Researcher: The target is a Smr/MutS family protein from Chitinophagaceae, and the chain we have may be only one domain of it. The binder is a nanobody. Both are numbered sequentially along the chains shown.
Target sequence: MAKIKVDLHDIYNNSKAIDNALMQAFEEAIEKKISEVEIIPGKGSGQLKKKVQRFLHLPHIKPLYHRIENDSKNFGRLFVYFKF
Starting binder: QVQLQESGGGLVQAGGSLRLSCAKSGRTDGVVAMGWFRQAPGKEREFVAAILRLTGYTNYADSVKGRFTILRDKGMNTAYLQMNSLEPEDTAVYYCAALDSSSAGGELENFWGQGTQVTVSS

The predicted pose of the binder on its target:
Amino acid sequence: MAKIKVDLHDIYNNSKAIDNALMQAFEEAIEKKISEVEIIPGKGSGQLKKKVQRFLHLPHIKPLYHRIENDSKNFGRLFVYFKF
Amino acid sequence: QVQLQESGGGLVQAGGSLRLSCAKSGRTDGVVAMGWFRQAPGKEREFVAAILRLTGYTNYADSVKGRFTILRDKGMNTAYLQMNSLEPEDTAVYYCAALDSSSAGGELENFWGQGTQVTVSS
Repeated sequence: MAKIKVDLHDIYNNSKAIDNALMQAFEEAIEKKISEVEIIPGKGSGQLKKKVQRFLHLPHIKPLYHRIENDSKNFGRLFVYFKF
Repeated sequence: QVQLQESGGGLVQAGGSLRLSCAKSGRTDGVVAMGWFRQAPGKEREFVAAILRLTGYTNYADSVKGRFTILRDKGMNTAYLQMNSLEPEDTAVYYCAALDSSSAGGELENFWGQGTQVTVSS
């Protein structure tokens, strides 16, 4: 199955860039009907995970996806799943 | 900053139709989504419908699919919610919402209108 990877390590301290990258990934997934987005926070800042969680819980964003899974083995990689 | 002004609410009999409008003003070059939420007495605010700017993708709550249609103008300065086949369970305060930057260069935030009452009588 196709999936989109979003690697945030180069922009980890830029909240606007993070939100834009996530929004672009969501719109691409929806347009291409790709059911999985993998969000890779990069090196181990809890602040980056908080920014991603904040985005995922925005009222306009939350209804777009079906569920989120965390991968504790990979320092909180996030997997977002859509239903089409 | 984005400011939202709603109109079109009112009282309607079951089976009837209403059209809500939401005009945004202020900063208009950052809005990435517009949508509608509703809150019935004693309940949490719930998602109704949204439209994304880039793709034009529309998303609906299961409870309104086939009855409600979200529309926008080309520039996403106005969003509309066409509500058909209204049921008493649709009675709520309807809130327009926009997803936009909180400031120049800022992170995305949700901005809310004041709400407009829709009442559907049996």
What does the site look like?

Modeller: It is a mixed surface. Target helices supply greasy M23, I30, F55 and L64, acidic D19, E27 and E31, and basic K16, K51 and R54. A loop adds L58, P59, H60 and I61. In the starting model, the binder's CDR2 lies over E27, I30 and L64, its CDR3 covers D19, R54 and the loop, and its framework residues F37 and W112 rest against P59. All of this is computed, not measured: each effect I report comes from how a structure prediction model scores the interface.

Researcher: Trial 1 puts G35S in CDR1 and L108F in CDR3. If this pair were adopted, would it be worth keeping for binding purposes?

Modeller: No, predicted binding declines sharply, so the starting design remains the working design. S35 gains a hydrogen bond to the target's H60, which G35 only grazed. L108 packs on D19 and hydrogen-bonds through its backbone to D19 and R54. F108 touches D19, M23, F55 and L58 but loses both backbone bonds, and that loss may outweigh the added greasy contact. The two replacements can't be separated.

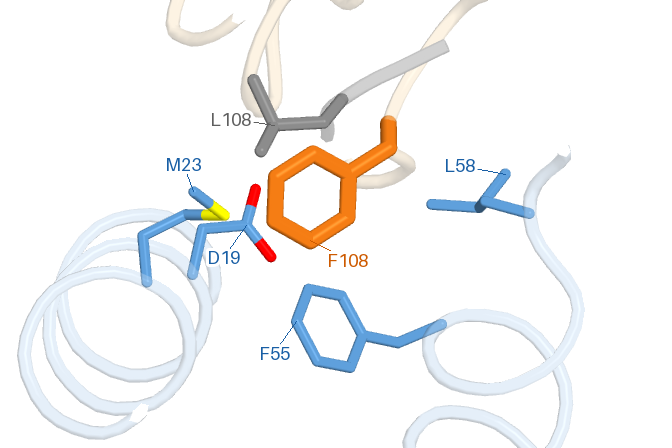
Close-up of L108F, with the old side chain gray, the new one orange, and target residues D19, M23, F55 and L58 blue. Only one of the repeated predictions is pictured each time, with dashes for its possible hydrogen bonds; the text goes by what most predictions agree on, which may be fewer bonds.

Researcher: Trial 2 combines Y57R in CDR2 with A97N in CDR3. Is this variant worse at binding than the working design?

Modeller: Yes, far worse by prediction, and it is dropped. Y57 packs on the target's I30 and L64, while R57 keeps only L64. A charged arginine probably suits that greasy patch poorly. A97's backbone hydrogen bond to H60 gives way to one from N97's side chain, and nearby N59 loses its bond to the backbone of P63.

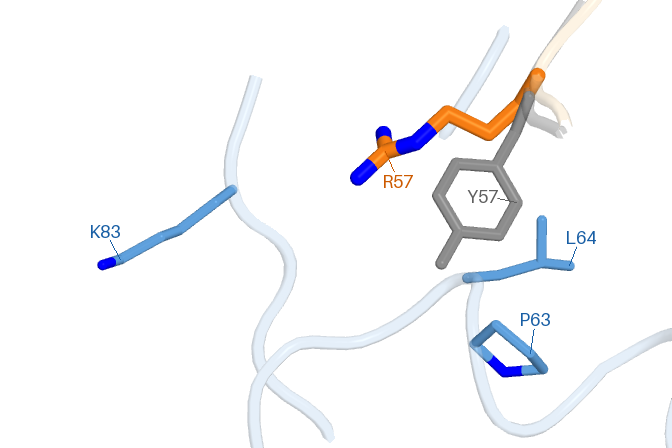
Close-up of Y57R, with the old binder laid onto the new pose and target residues P63, L64 and K83 drawn.

Researcher: Trial 3 makes two CDR3 replacements, L108I and N110T. Do they render the binder less effective at binding the target?

Modeller: No, more effective, according to the model, and both are carried forward. I108 keeps the backbone hydrogen bonds to D19 and R54 and the packing on D19, and now also reaches F55 and L58. That extra greasy contact plausibly helps. T110 rests on P59 just as N110 did, so its own share is unknown.

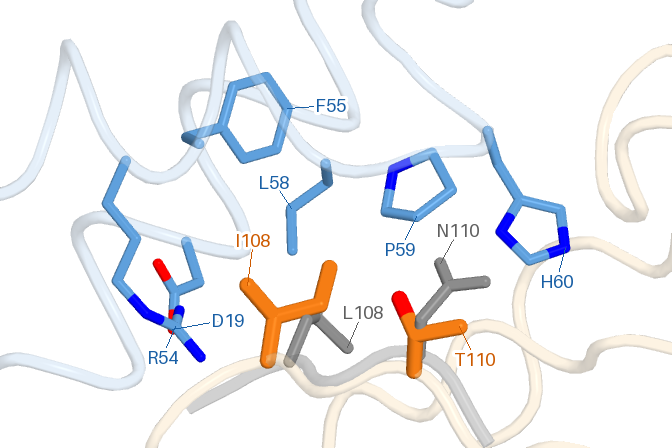
Close-up of L108I and N110T, with target residues D19, R54, F55, L58, P59 and H60 drawn.

Researcher: Trial 4 changes neighbours in CDR2, L54K and T55I. Would the pair be worth keeping for binding?

Modeller: Yes, binding is predicted to improve, and the working design now carries L54K, T55I, L108I and N110T. Both positions give up hydrogen bonds to the target's E27. K54 still packs on E27, and I55 packs on E27, I30 and E31. Greasy isoleucine beside I30 is a likely gain, though the trial doesn't show which replacement matters more.

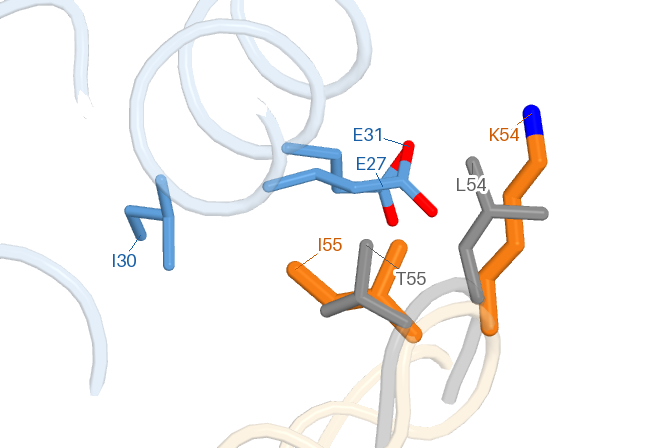
Close-up of T55I and L54K, with target residues E27, I30 and E31 drawn.

Researcher: Trial 5 tests M34T in CDR1 with T110F in CDR3. Is the variant worse at binding than the working design?

Modeller: Yes, it is predicted to be worse, so it isn't kept. Position 34 makes only slight contact with H60 either way. F110 adds H60 to T110's contact with P59, but elsewhere I108 loses F55, V32 loses M23, and E107 loses its salt bridge with K51. The larger phenylalanine may disturb more than it gains.

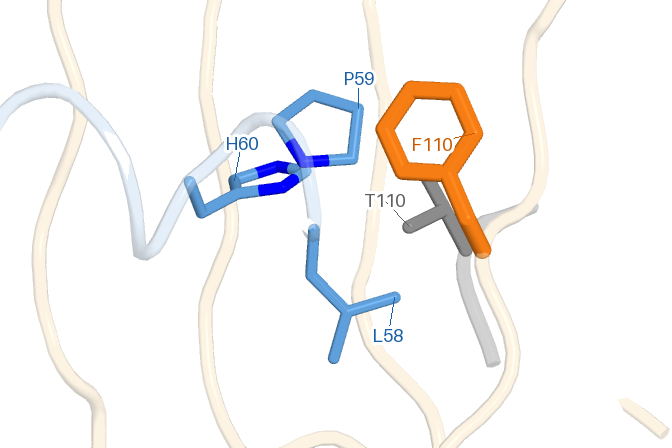
Close-up of T110F, with target residues L58, P59 and H60 drawn.

Researcher: Trial 6 pairs V32Y in CDR1 with I55T in CDR2, which restores the starting residue at 55. Does that make the binder less effective?

Modeller: Yes, much less effective in the prediction, and the working design stands. Y32 keeps V32's packing on M23 and adds a hydrogen bond to N20. T55 regains its hydrogen bonds to E27 but loses I30 and E31. Threonine is the more polar residue, so the lost greasy contact may cost more than the bonds return.

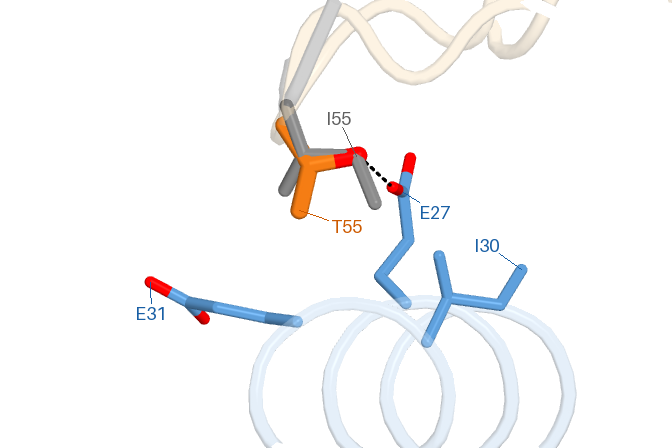
Close-up of I55T, with target residues E27, I30 and E31 drawn.

Researcher: Trial 7 has A33L in CDR1 and A98N in CDR3. If adopted, would they be worth keeping?

Modeller: No, binding is predicted to fall steeply, and neither is kept. L33 holds A33's contact with H60 and adds M23, while position 98 only skims H60 before and after. Meanwhile L52 loses L64, I55 loses E27, and I108 loses F55. Leucine is much bulkier than alanine and may be crowding its neighbours.

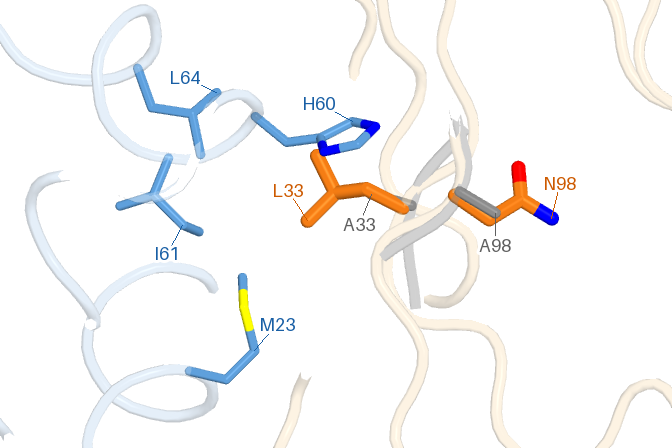
Close-up of A33L and A98N, with target residues M23, H60, I61 and L64 drawn.

Researcher: Trial 8 places phenylalanine at two positions, I55F in CDR2 and I108F in CDR3. Is it worse than the working design?

Modeller: Yes, worse by prediction, and it is set aside. F55 keeps E27 and E31 but loses I30. F108 gains N20 and M23, yet gives up L58 and the backbone hydrogen bond to R54. E107 also loses its salt bridge with K51. Isoleucine's smaller size may simply fit better, though we can't say at which position.

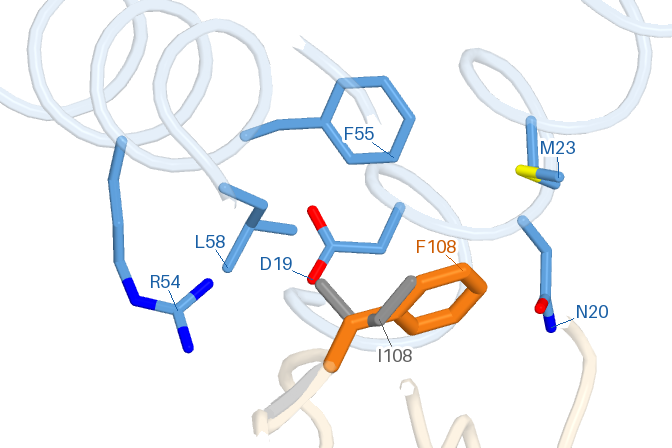
Close-up of I108F, with target residues D19, N20, M23, R54, F55 and L58 drawn.

Researcher: Trial 9 joins Y57S in CDR2 to E109D in CDR3. Does this render the binder less effective?

Modeller: Yes, less effective, the model suggests, so the working design is unchanged. Y57 covers I30 and L64, whereas S57 hardly meets I30 and misses L64. Serine is probably too small and polar for the job. D109 does form a salt bridge with R54, which E109 only brushed, but that doesn't rescue the pair.

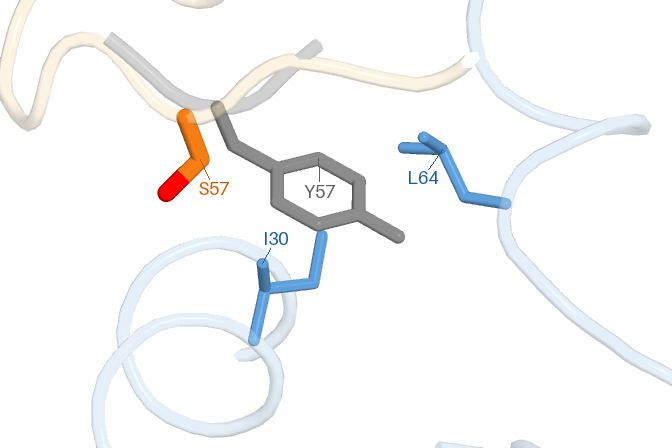
Close-up of Y57S, with target residues I30 and L64 drawn.

Researcher: Trial 10 tries L52F in CDR2 and T110I in CDR3. Worth keeping?

Modeller: No, predicted binding declines. The contacts don't readily explain it. F52 extends L52's contact with L64 to M23, H60 and I61, I110 adds H60 to P59, and K54 gains a salt bridge with E27. Against that, E107 loses its bridge to K51 and I108 loses F55. More contact is evidently no guarantee of a better prediction.

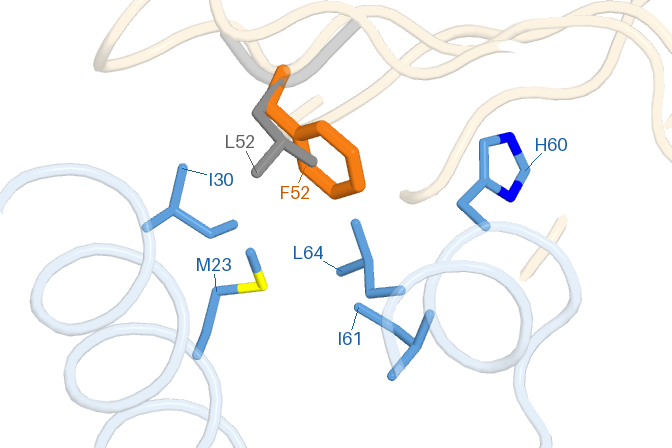
Close-up of L52F, with target residues M23, I30, H60, I61 and L64 drawn.

Researcher: Trial 11 combines I55V in CDR2 with L99Y in CDR3. Is it worse at binding than the working design?

Modeller: Yes, far worse in the prediction, and it goes no further. The model can't settle on a reliable placement, so there are no new contacts to interpret. What is at stake is I55's packing on E27, I30 and E31, and L99's on H60 and I61. Nothing here tells us which replacement does the damage.

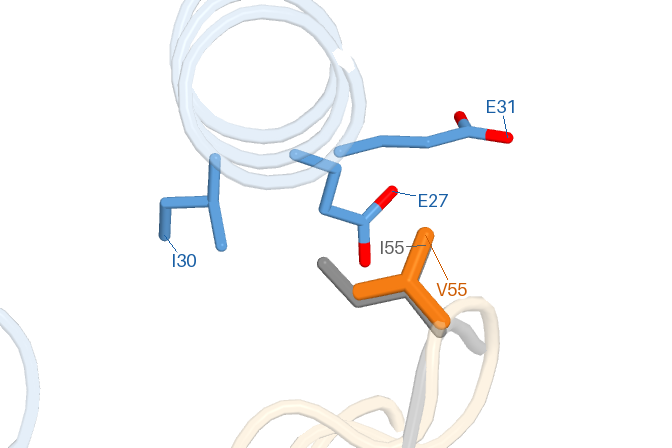
Close-up of I55V, with target residues E27, I30 and E31 drawn.

Researcher: Trial 12 stays in CDR3 with L99F and E107D. Do they make the binder less effective?

Modeller: Yes, much less effective as modelled, so both are dropped. D107 keeps E107's salt bridges with K51 and R54, though it sits near the like-charged D19. F99 holds H60 and gains P59 but loses I61. The backbone hydrogen bonds from A97 to H60 and from I108 to R54 also vanish. The bulkier ring at 99 may be what disturbs them.

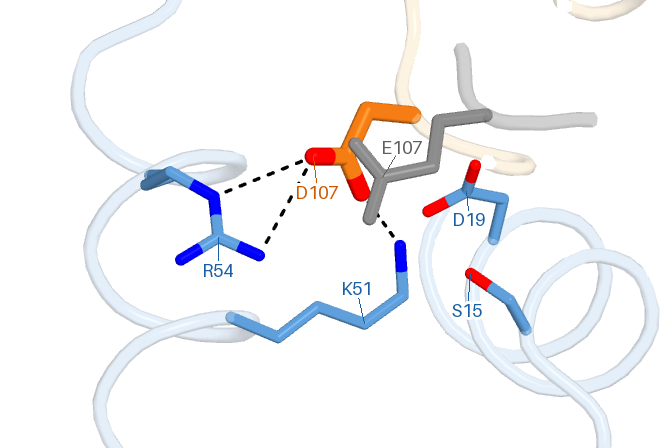
Close-up of E107D, with target residues S15, D19, K51 and R54 drawn.

Researcher: Trial 13 takes A33T in CDR1 and L99W in CDR3. Would they be worth adopting?

Modeller: No, binding is expected to drop severely, and the working design stays. Again the model finds no dependable arrangement. A33 normally packs on H60, and L99 on H60 and I61, so both replacements bear on the same target histidine. Tryptophan's bulk is a plausible problem, but the pairing leaves that open.

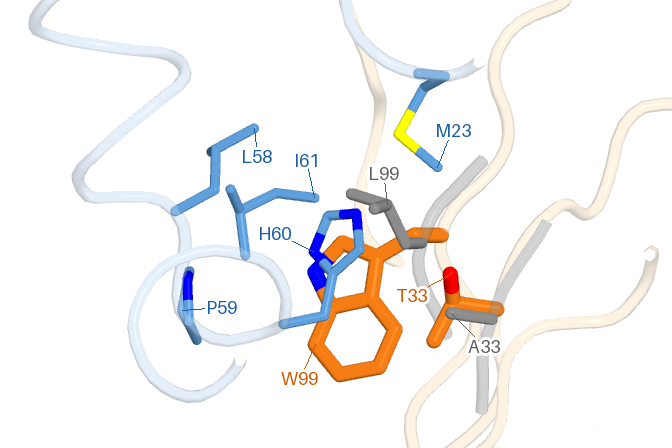
Close-up of L99W and A33T, with target residues M23, L58, P59, H60 and I61 drawn.

Researcher: Trial 14 revisits E107D, now with S101A, also in CDR3. Is this worse than the working design?

Modeller: No, the two are predicted to be comparable, and the working design is retained. Position 101 only grazes K16 and N20 either way. D107 keeps the salt bridge with K51 and gains a hydrogen bond to S15, but loses R54 and sits near D19. Keeping the negative charge may be enough. It also hints that L99F was the costlier half of trial 12.

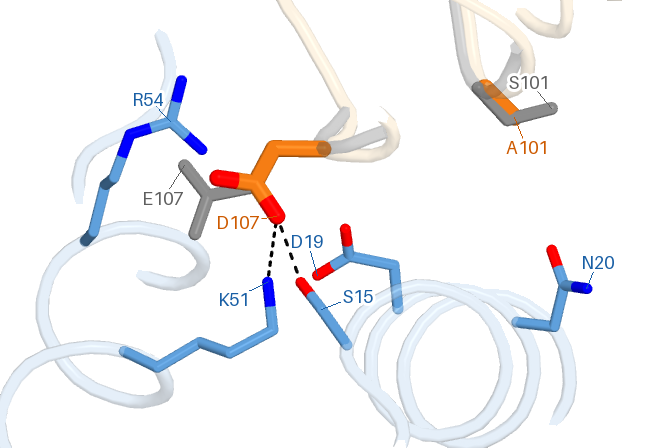
Close-up of E107D and S101A, with target residues S15, D19, N20, K51 and R54 drawn.

Researcher: Trial 15 brings S101Y and T110L, both in CDR3. Do they render the binder less effective?

Modeller: No, about equally effective by prediction, so nothing is carried forward. Y101 packs on K16 and hydrogen-bonds to both the side chain and backbone of N20, where S101 did little. L110 keeps P59. In exchange, I108 loses F55 and L58, and E107 loses its K51 bridge. Gains and losses may roughly cancel.

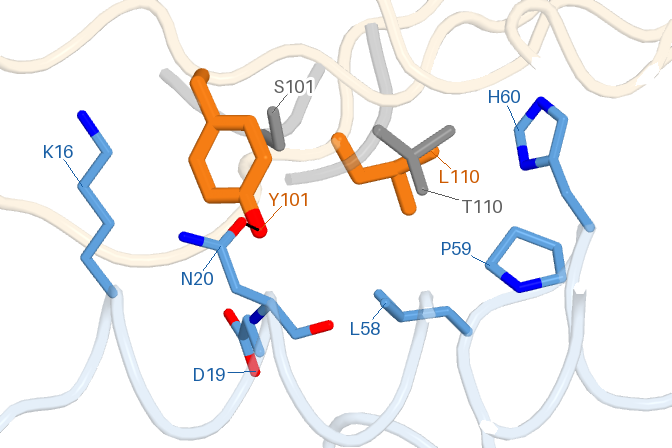
Close-up of S101Y and T110L, with target residues K16, D19, N20, L58, P59 and H60 drawn.

Researcher: Trial 16 has Y57L in CDR2 and E107F in CDR3. Would the pair be worth keeping?

Modeller: No, predicted binding falls a long way. L57 keeps I30 but loses L64. F107 still packs on R54, yet without a charge it can't form E107's salt bridges with K51 and R54. That is a likely cost, though Y57L may share the blame.

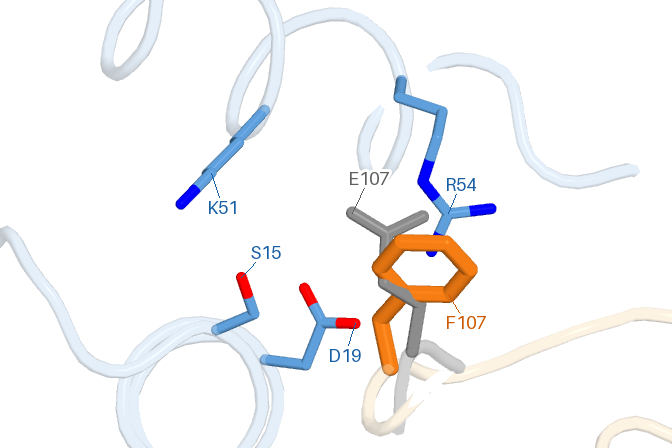
Close-up of E107F, with target residues S15, D19, K51 and R54 drawn.

Researcher: Trial 17 alters adjacent CDR3 residues, I108G and E109P. Is the variant worse at binding than the working design?

Modeller: Yes, far worse, the model predicts, and it is rejected. I108 contacts D19, F55 and L58 and makes backbone hydrogen bonds to D19 and R54. G108 has no side chain to pack and keeps no lasting contact. P109 picks up L58, but E107 loses both salt bridges.

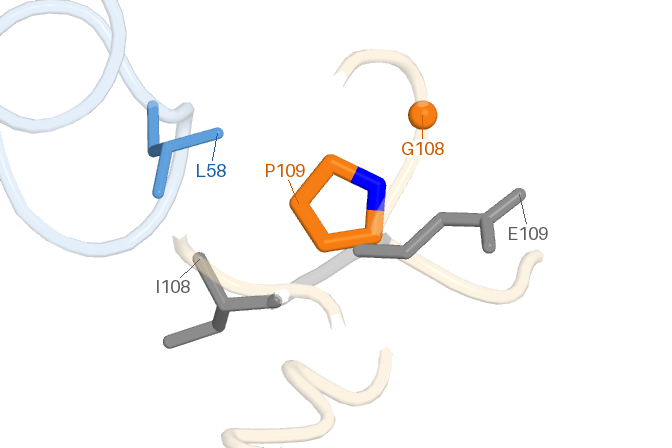
Close-up of I108G and E109P, with the old binder laid onto the new pose and target residue L58 drawn.

Researcher: Trial 18 puts tyrosines into CDR2, L52Y and N59Y. Do they make the binder less effective?

Modeller: Yes, drastically less effective in the prediction, and the working design holds. The model offers no trustworthy placement. L52 had packed on L64, and N59's side chain had hydrogen-bonded to the backbone of P63. Tyrosine is larger than either, so crowding is possible, but the contacts can't confirm it.

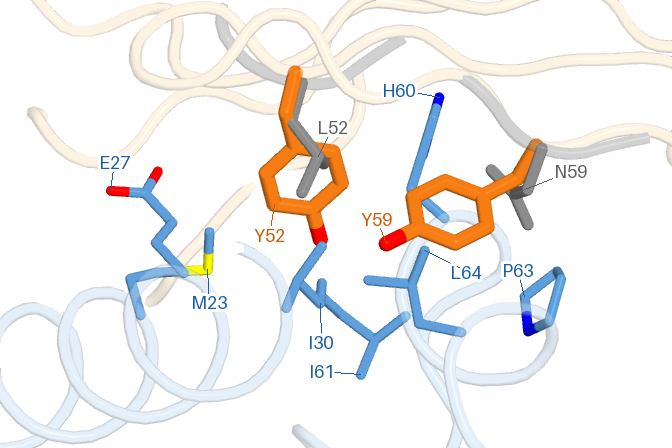
Close-up of L52Y and N59Y, with target residues M23, E27, I30, H60, I61, P63 and L64 drawn.

Researcher: Trial 19 makes L99I and I108E in CDR3. If adopted, would they be worth keeping?

Modeller: No, binding is predicted to collapse, with no credible pose. L99 packs on H60 and I61, and I108 sits against D19, F55 and L58. A glutamate at 108 would bring negative charge towards acidic D19 and greasy neighbours, a likely fault. L99I can't be cleared, since it was never tried apart.

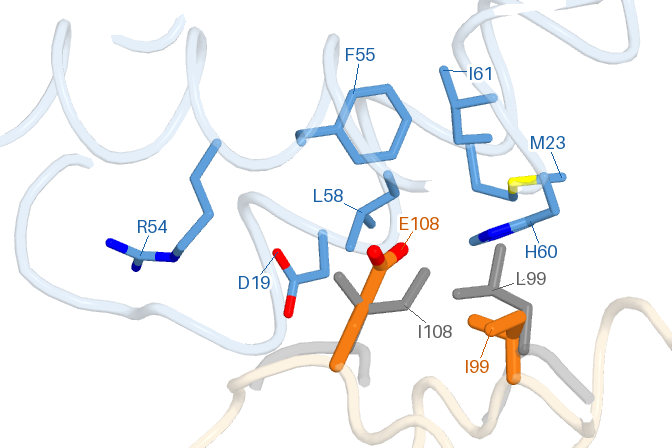
Close-up of I108E and L99I, with target residues D19, M23, R54, F55, L58, H60 and I61 drawn.

Researcher: So which design finishes best?

Modeller: The one from trial 4, with L54K, T55I, L108I and N110T. It is predicted to bind far better than the start.
Best design: QVQLQESGGGLVQAGGSLRLSCAKSGRTDGVVAMGWFRQAPGKEREFVAAILRKIGYTNYADSVKGRFTILRDKGMNTAYLQMNSLEPEDTAVYYCAALDSSSAGGEIETFWGQGTQVTVSS

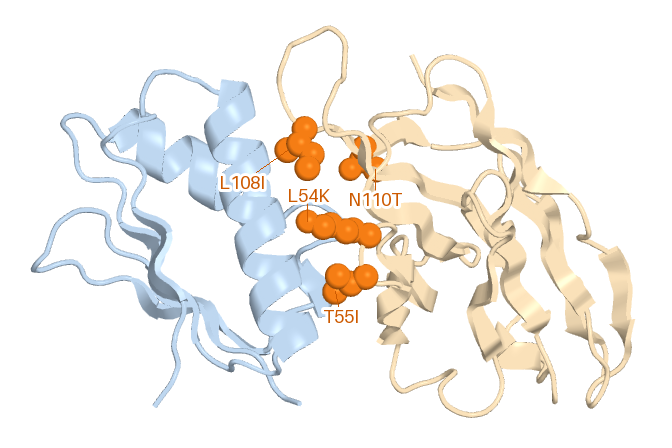
The whole final complex, with the target pale blue, the binder pale orange, and the side chains that differ from the start shown as orange spheres.

Researcher: What does this target want from a binder?

Modeller: The predictions favor a greasy, well-fitted core with charge at its edge. At 108, isoleucine does best, packing on F55 and L58 while its backbone bonds to D19 and R54; phenylalanine, glycine and glutamate all appear in losing pairs. At 55, isoleucine covers I30, and threonine, phenylalanine and valine fare worse in their pairings. Y57 belongs over I30 and L64, where arginine, serine and leucine each accompany a decline.

Researcher: And around the loop?

Modeller: Keep leucine at 99 against H60 and I61, since every substitute tried there comes with a large predicted loss. Keep A33 small beside H60, L52 on L64, and N59 bonded to P63's backbone. Position 110 needs only modest contact with P59: threonine serves, leucine looks tolerable, and phenylalanine and isoleucine sit in weaker pairs. At 107, favor a negative charge facing K51 and R54; aspartate may substitute for glutamate. K54 suits acidic E27, but its separate value is untested.

Researcher: What should be avoided?

Modeller: Extra bulk in the packed centre, charge or strong polarity against the greasy patch, and negative charge at 108 near D19. Most replacements came in pairs, so these remain predicted tendencies, and whether any of these designs really binds is unknown.